Designing a minibinder for a Paenibacillus stalk domain-containing protein

A lysine stands out at this site, presenting a positive charge from a helix amid leucines, valines and alanines. It belongs to the target, a stalk domain-containing protein from Paenibacillus.

Target sequence, possibly a single domain: MYNDKSLIYTHQPAFLGVNDLLYCPVKDLATALGAGISLKERQVVLSLKNKQTTVDLDSKDVLIQDGVVYVPVKAIVLKLGF

Starting minibinder, 71 residues: QTKIEKIIDKIEKKLKAMLKMIAKEARKKKKKKKKKKKKASPKSFSDFLKILVVTLINALIQFLRKQLEEE

In silico complex, binder last:
Amino acid sequence: MYNDKSLIYTHQPAFLGVNDLLYCPVKDLATALGAGISLKERQVVLSLKNKQTTVDLDSKDVLIQDGVVYVPVKAIVLKLGF
Amino acid sequence: QTKIEKIIDKIEKKLKAMLKMIAKEARKKKKKKKKKKKKASPKSFSDFLKILVVTLINALIQFLRKQLEEE
């Protein structure tokens, strides 16, 4: 239980991007909110209750590092109807 | 506009301000010379910032999950 924090953060967690936006791995964000997540072609689809949004992997607002997809938390949260 | 957007904006603004403060303190320490040679600082202020960001986003997520429970 002690000093096992590295297992929780095997990749870079949330961070503030140079555009002053808060970024978070999209999978971690979906899991934390209980949102469904799926991938089709170049889009990540998030669904929560009766709301759905898509994130285009080729969008300039998406960051991909070592296979981890980071998205702006504000945009995703608002699009999911919060 | 919305309550949630305002909360997220405040978090982003606070993180930006803390980034500036951490960078400013790093410059001060270089100029002050190392009179206290006790290098107790282990990793770096970037590791501290990562912990802070995780703490704030976890608090945000708990707030959002409570909103879902009220619906």

The binder meets the target with two helices. The first lies across that lysine, Lys74, and the target's strand residues Leu16 and Leu22. The second runs from target Pro13 past Ala32 to Phe82. Every structure and every effect on binding described here comes from computation, not from experiment. Each step makes one or two replacements in the running best, initially the starting binder.

Step 1. Is binding lost with I8Q?

Result: Yes, predicted binding declines sharply. Binder Ile8 rests against target Lys74 and Val77, and with glutamine there the binder has no reliable placement. A polar amide probably suits this greasy contact poorly.

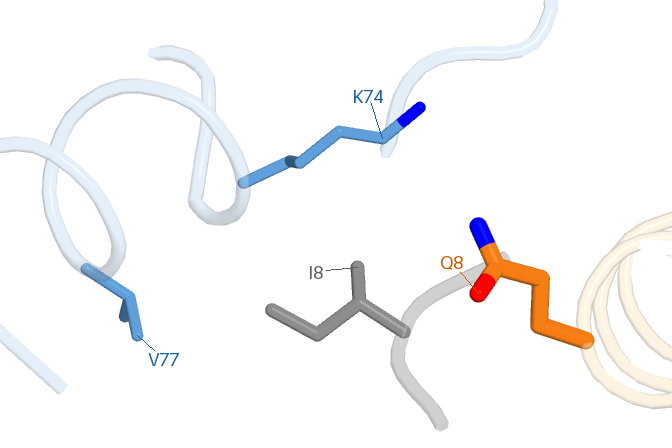
I8Q is overlaid on the earlier pose near target Lys74 and Val77, with the old side chain gray, the new one orange and target residues blue. Only one of the repeated predictions is pictured each time, with dashes for its possible hydrogen bonds; the text follows the consensus of the predictions, so the two can differ.

Step 2. Do E5N and L68F together rate as positive, negative or null for affinity?

Result: Strongly negative, the prediction says. Binder Glu5 touches target Leu78, while binder Leu68 nestles among target Leu48, Lys49 and Phe82. The variant yields no convincing complex. Asparagine may be too short or phenylalanine too bulky, but the effects cannot be separated.

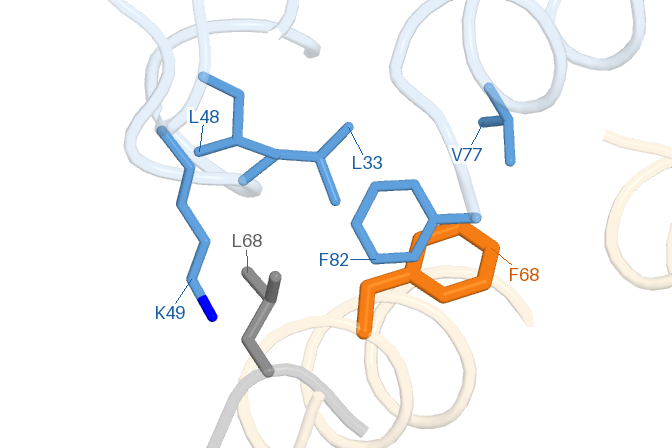
L68F is overlaid on the earlier pose near target Leu48, Lys49 and Phe82.

Step 3. What effect do I8Q and E12W have on how well the binder recognises the target?

Result: Predicted recognition suffers badly. Binder Glu12 lies against target Leu16, Leu21 and Leu22, hydrogen-bonds to the Leu22 backbone and forms a salt bridge with Lys74. The variant cannot be placed with confidence, but I8Q does that alone, so this says little about tryptophan.

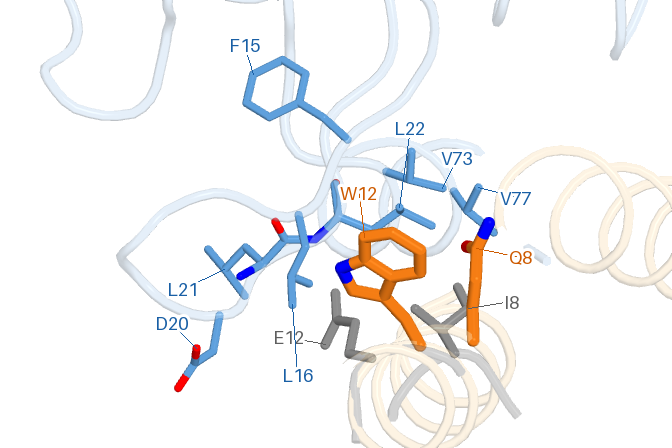
E12W and I8Q are overlaid on the earlier pose near target Leu16, Leu21, Leu22 and Val77.

Step 4. Do E5Q and I61L reduce binding to the target?

Result: Yes, they greatly reduce modelled binding. Beforehand, binder Glu5 meets target Leu78 and binder Ile61 meets target Ala32; afterwards, no dependable arrangement emerges. Both replacements look mild, yet the lost charge, the shifted branch or both seem to matter.

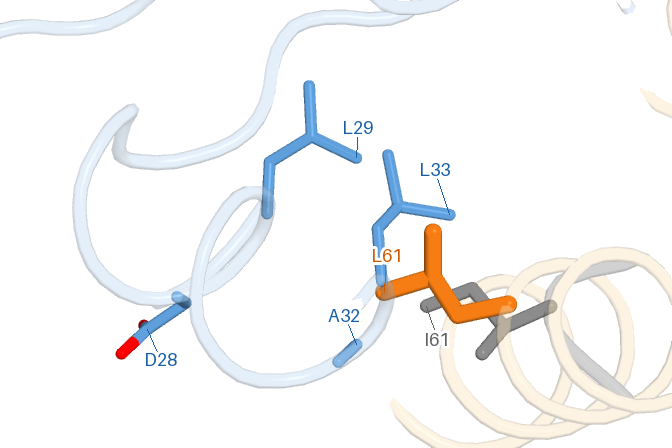
I61L appears with target Asp28, Leu29, Ala32 and Leu33.

Step 5. How do I11P and E71R alter the way the binder recognises the target?

Result: Computed recognition worsens severely. Binder Ile11 and Glu71 only graze target Leu22 and Lys49 respectively, yet the variant's position becomes uncertain. Proline may disrupt the first helix, and arginine may repel the target lysine.

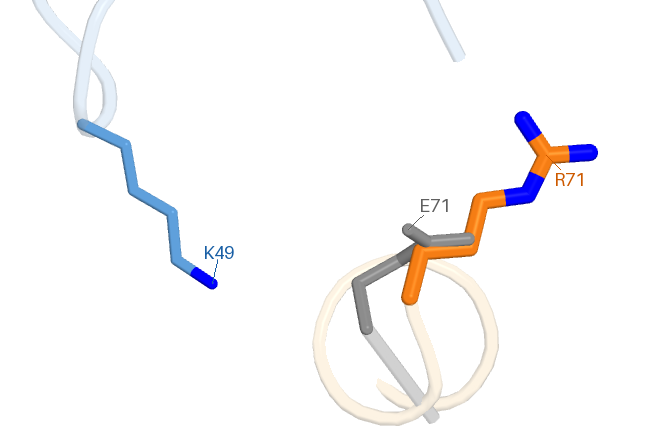
E71R appears beside target Lys49.

Step 6. Is binding lost with E71Q?

Result: No, predicted binding is gained. At the binder's tip, glutamate hardly reaches target Lys49, whereas glutamine hydrogen-bonds to it. That bond from the neutral amide plausibly explains the gain, and E71Q enters the running best.

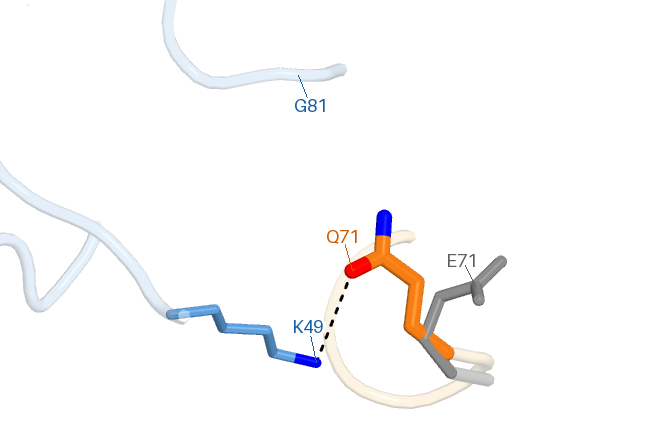
E71Q appears with target Lys49 and Gly81.

Step 7. Is L15I positive, negative or null for affinity?

Result: It is predicted to be strongly negative. Binder Leu15 leans on target Leu16, but isoleucine meets Leu22 instead. Binder Glu12 also loses its Leu16 contact and Lys74 salt bridge, and binder Val53 leaves target Ala14. Branching nearer the backbone seems to disturb the wider fit.

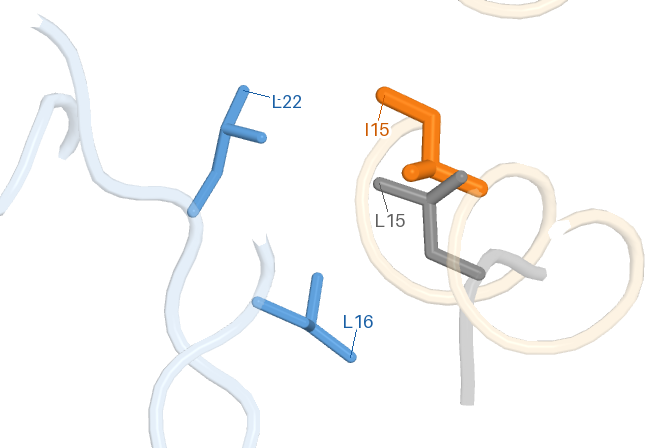
L15I appears with target Leu16 and Leu22.

Step 8. What do I4V and K20D mean for recognition of the target?

Result: Modelled recognition improves. The smaller valine keeps binder position 4 against target Phe82, while binder position 20 makes no lasting contact before or after. Binder Ile57 picks up target Ala14, and binder Ile8 releases target Val77. These shifts do not reveal which replacement helps. Both are carried forward.

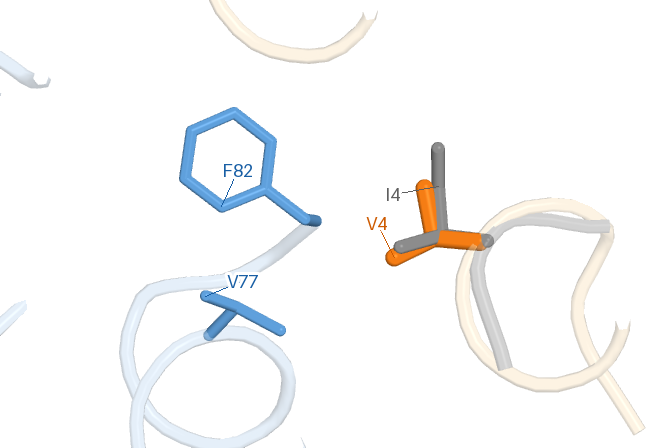
I4V appears with target Val77 and Phe82.

Step 9. Do L15Y and N58D reduce binding?

Result: Yes, they reduce predicted binding. Tyrosine extends the reach of binder position 15 from target Leu16 to Phe15 and Leu22 as well, and binder Ile57 trades target Cys24 for Leu22. Aspartate loses binder Asn58's faint touch on target Ser6. The ring's extra contacts either do not help or are outweighed by the new charge.

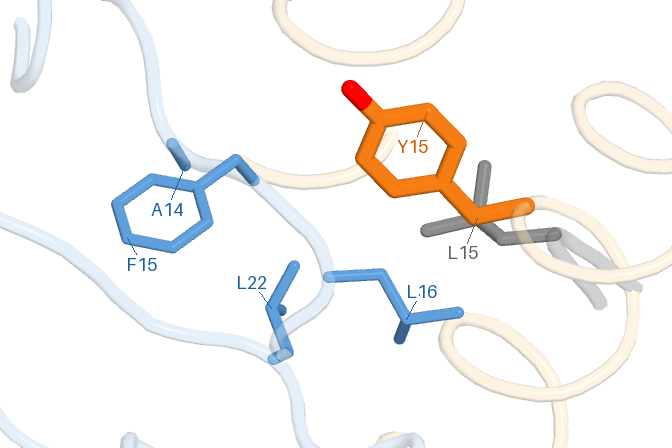
L15Y appears with target Ala14, Phe15, Leu16 and Leu22.

Step 10. How does E5M alter recognition?

Result: Predicted recognition worsens. In the running best, binder Glu5 lies along target Lys74 and Leu78. Methionine keeps Leu78 but exchanges Lys74 for Val77, which binder Ile8 also regains. The added hydrophobic contact apparently cannot replace a negative charge near the lysine.

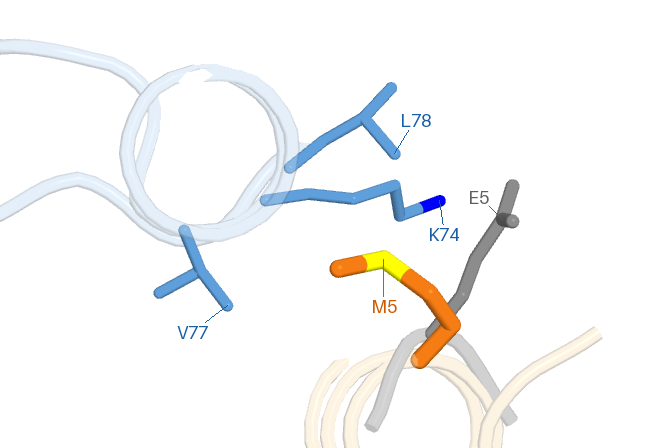
E5M appears with target Lys74, Val77 and Leu78.

Step 11. Is binding lost with I11L and N58D?

Result: Yes, computed binding declines. Binder positions 11 and 58 lose their marginal contacts with target Leu22 and Ser6 respectively, which hardly explains the drop. Step 9 shares N58D, making aspartate a suspect, though it is never tested alone.

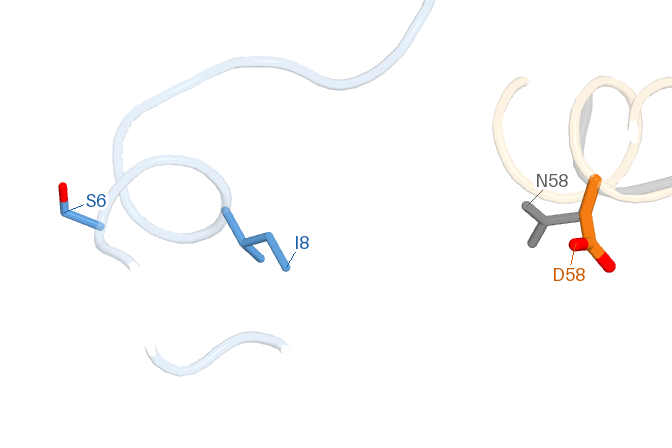
N58D appears with the target's Ser6 and Ile8.

Step 12. Does V4F rate as positive, negative or null for affinity?

Result: Heavily negative in the model. Binder Val4 sits against target Phe82, and phenylalanine leaves the binder without a trustworthy fit. Since isoleucine and valine are both accommodated, the ring is probably too large.

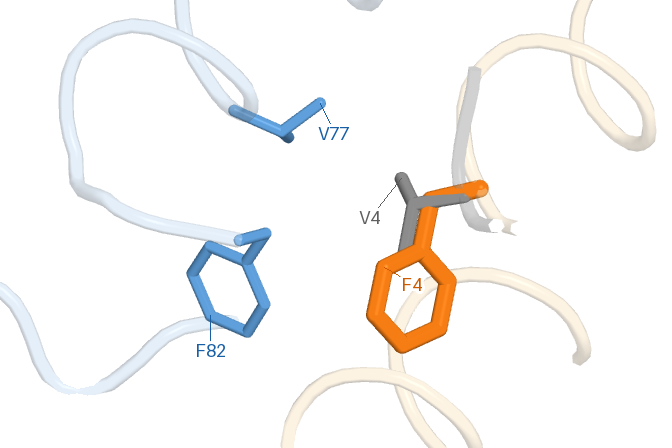
V4F appears with target Val77 and Phe82.

Step 13. What effect does E12K have on recognition?

Result: Predicted recognition suffers greatly. Binder Glu12 pairs with target Lys74 and bonds to the Leu22 backbone, whereas the lysine variant finds no settled position. Its amine cannot accept a hydrogen bond and probably repels Lys74.

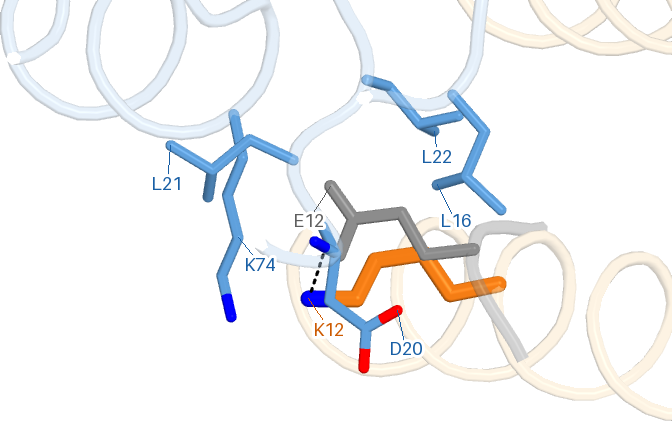
E12K appears with target Leu16, Leu21, Leu22 and Lys74.

Step 14. Do E12I and V53T reduce binding?

Result: No, predicted binding roughly holds, and the running best stays unchanged. Of binder Glu12's contacts, isoleucine retains only packing against target Leu22, while threonine, like valine, meets target Ala14. Meanwhile binder Glu5 forms a salt bridge with target Lys74, binder Ile8 regains Val77, and binder Ile57 moves from Cys24 to Leu22. A neighbouring acid may therefore cover for the missing glutamate.

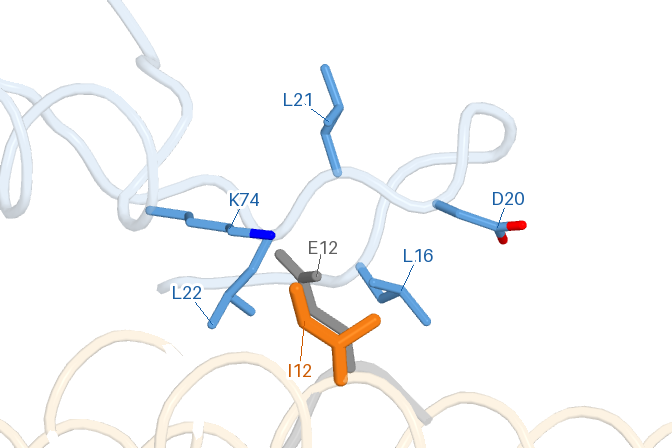
E12I appears with target Leu16, Leu21, Leu22 and Lys74.

Step 15. How do E5D and L64H alter recognition?

Result: Modelled recognition worsens drastically. Binder Glu5 contacts target Lys74 and Leu78, and binder Leu64 fills a hydrophobic patch of target Leu33, Val77 and Phe82. No credible complex survives the replacements. Histidine may be too polar for that patch, and the shorter aspartate may contribute.

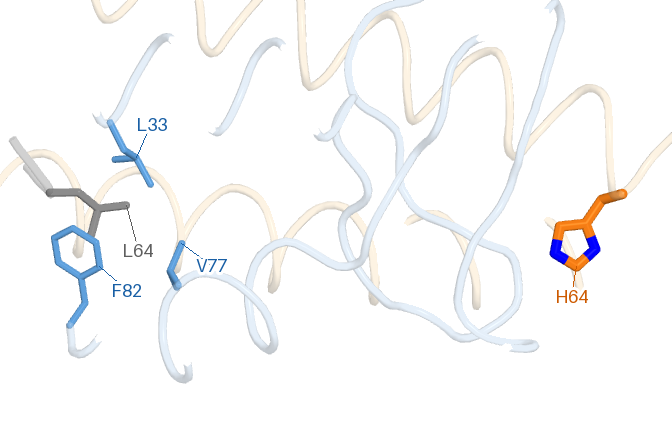
L64H is overlaid on the earlier pose near target Leu33, Val77 and Phe82.

Step 16. Is binding lost with R65S?

Result: Yes, binding is expected to decline. Binder Arg65 hydrogen-bonds to the backbone of target Ala32, which serine merely brushes. Serine is probably too short to make the bond.

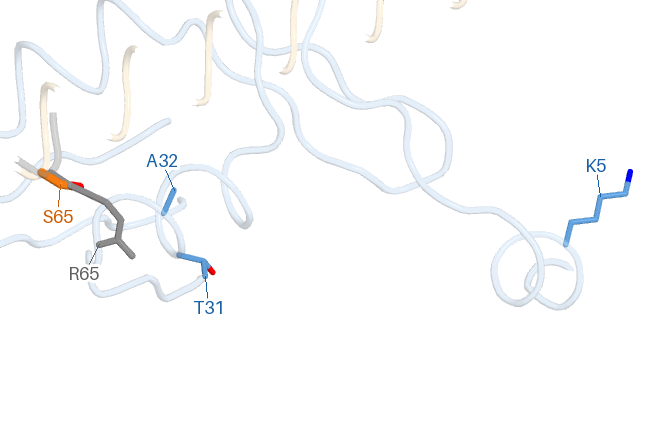
R65S appears with target Lys5, Thr31 and Ala32.

Step 17. Are L19K and V53T together positive, negative or null for affinity?

Result: Positive, by prediction, and both join the running best. Binder Leu19 presses on target Leu16, whereas lysine only skims Leu16 and Gly17. Threonine preserves the contact with target Ala14. These spots evidently tolerate polar side chains, but the contacts do not explain the gain, and neither replacement is tested alone.

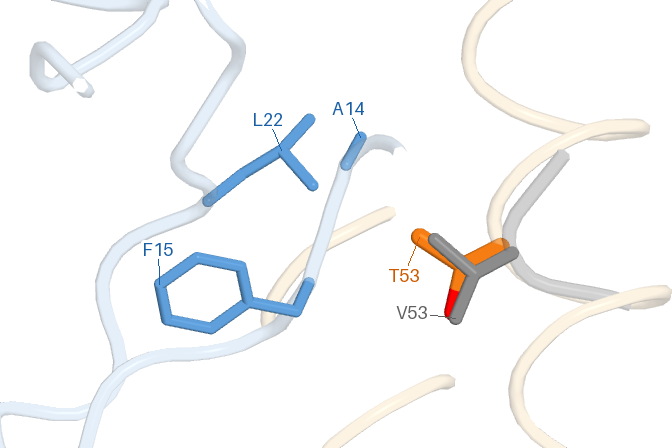
V53T appears with target Ala14, Phe15 and Leu22.

Step 18. What do E12M and L64Y mean for recognition?

Result: Computed recognition suffers severely, and the binder's placement is unresolved. Methionine removes the charge that binder Glu12 offers target Lys74, while tyrosine may crowd the patch of target Leu33, Val77 and Phe82 that holds binder Leu64. Either could be responsible.

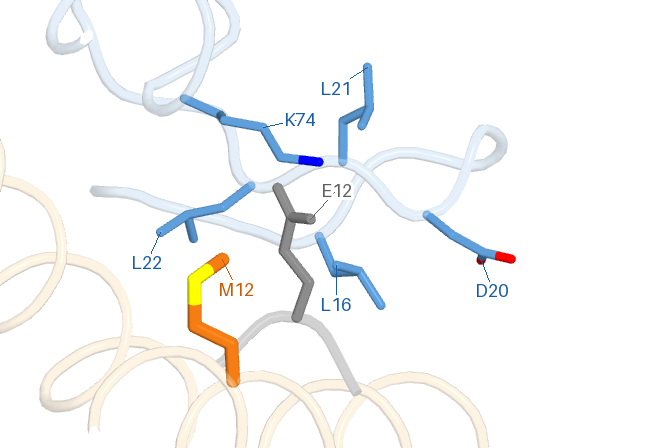
E12M is overlaid on the earlier pose near target Leu16, Leu22 and Lys74.

Step 19. Do N58I and L68T reduce binding?

Result: Yes, predicted binding falls steeply. Binder Leu68 contacts target Leu48, Lys49 and Phe82 and makes a backbone hydrogen bond with Lys49; threonine keeps only Phe82. Binder position 58 has no stable contact either way, and binder Ile8 regains target Val77. The lost loop contacts are the likelier cause, although N58I may contribute.

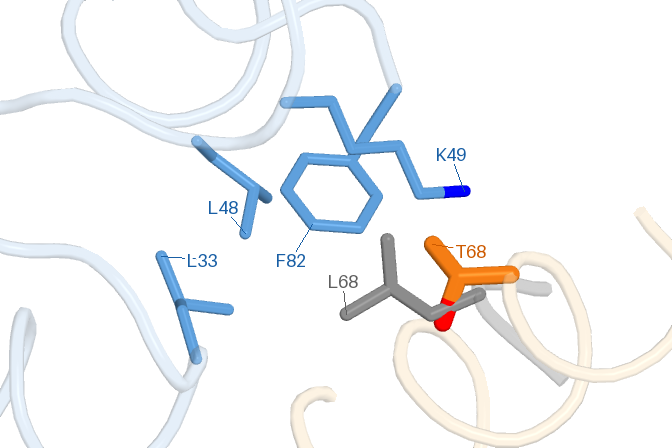
L68T appears with target Leu33, Leu48, Lys49 and Phe82.

The overall best design carries I4V, L19K, K20D, V53T and E71Q. It is predicted to bind far better than the starting binder, with a confidently modelled interface.

Final sequence: QTKVEKIIDKIEKKLKAMKDMIAKEARKKKKKKKKKKKKASPKSFSDFLKILTVTLINALIQFLRKQLEEQ

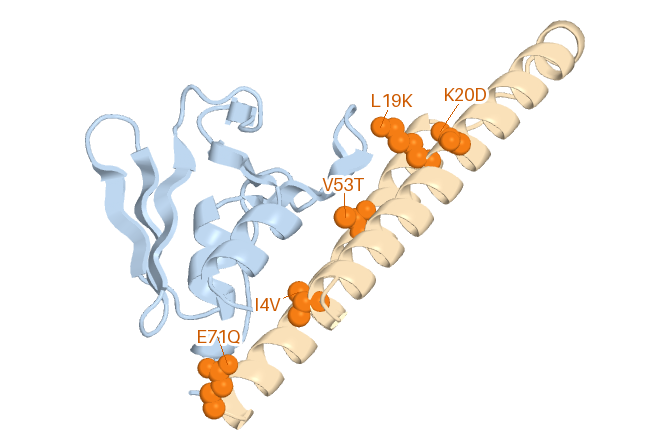
The final complex has the target in pale blue and the binder in pale orange, with side chains that differ from the start as orange spheres.

On the binder's first helix, the predictions favor acids around target Lys74: Glu5, Asp9 and Glu12, the last also bonding to the target's Leu22 backbone. They favor modest aliphatic side chains at binder positions 4 and 8, and leucine at 15 against target Leu16. Binder Lys16 pairs with target Asp20, though it and Asp9 are never varied.

On the second helix, the predictions favor binder Leu64 and Leu68 around target Phe82, with Ile61 and the long Arg65 at target Ala32. Binder Thr53, Val54 and Ile57 cover target Pro13, Ala14 and Cys24. Polar residues are acceptable at binder positions 19, 20 and 53, and glutamine is favored at 71, although its hydrogen bond is not among the final design's main contacts.

The clearest things to avoid in the binder are a ring at 4, methionine at 5, a polar amide at 8, a positive charge at 12, isoleucine at 15 and a short side chain at 65. Paired replacements also argue, less firmly, against proline in the first helix, aspartate at 58, and aromatic or polar residues at 64 and 68.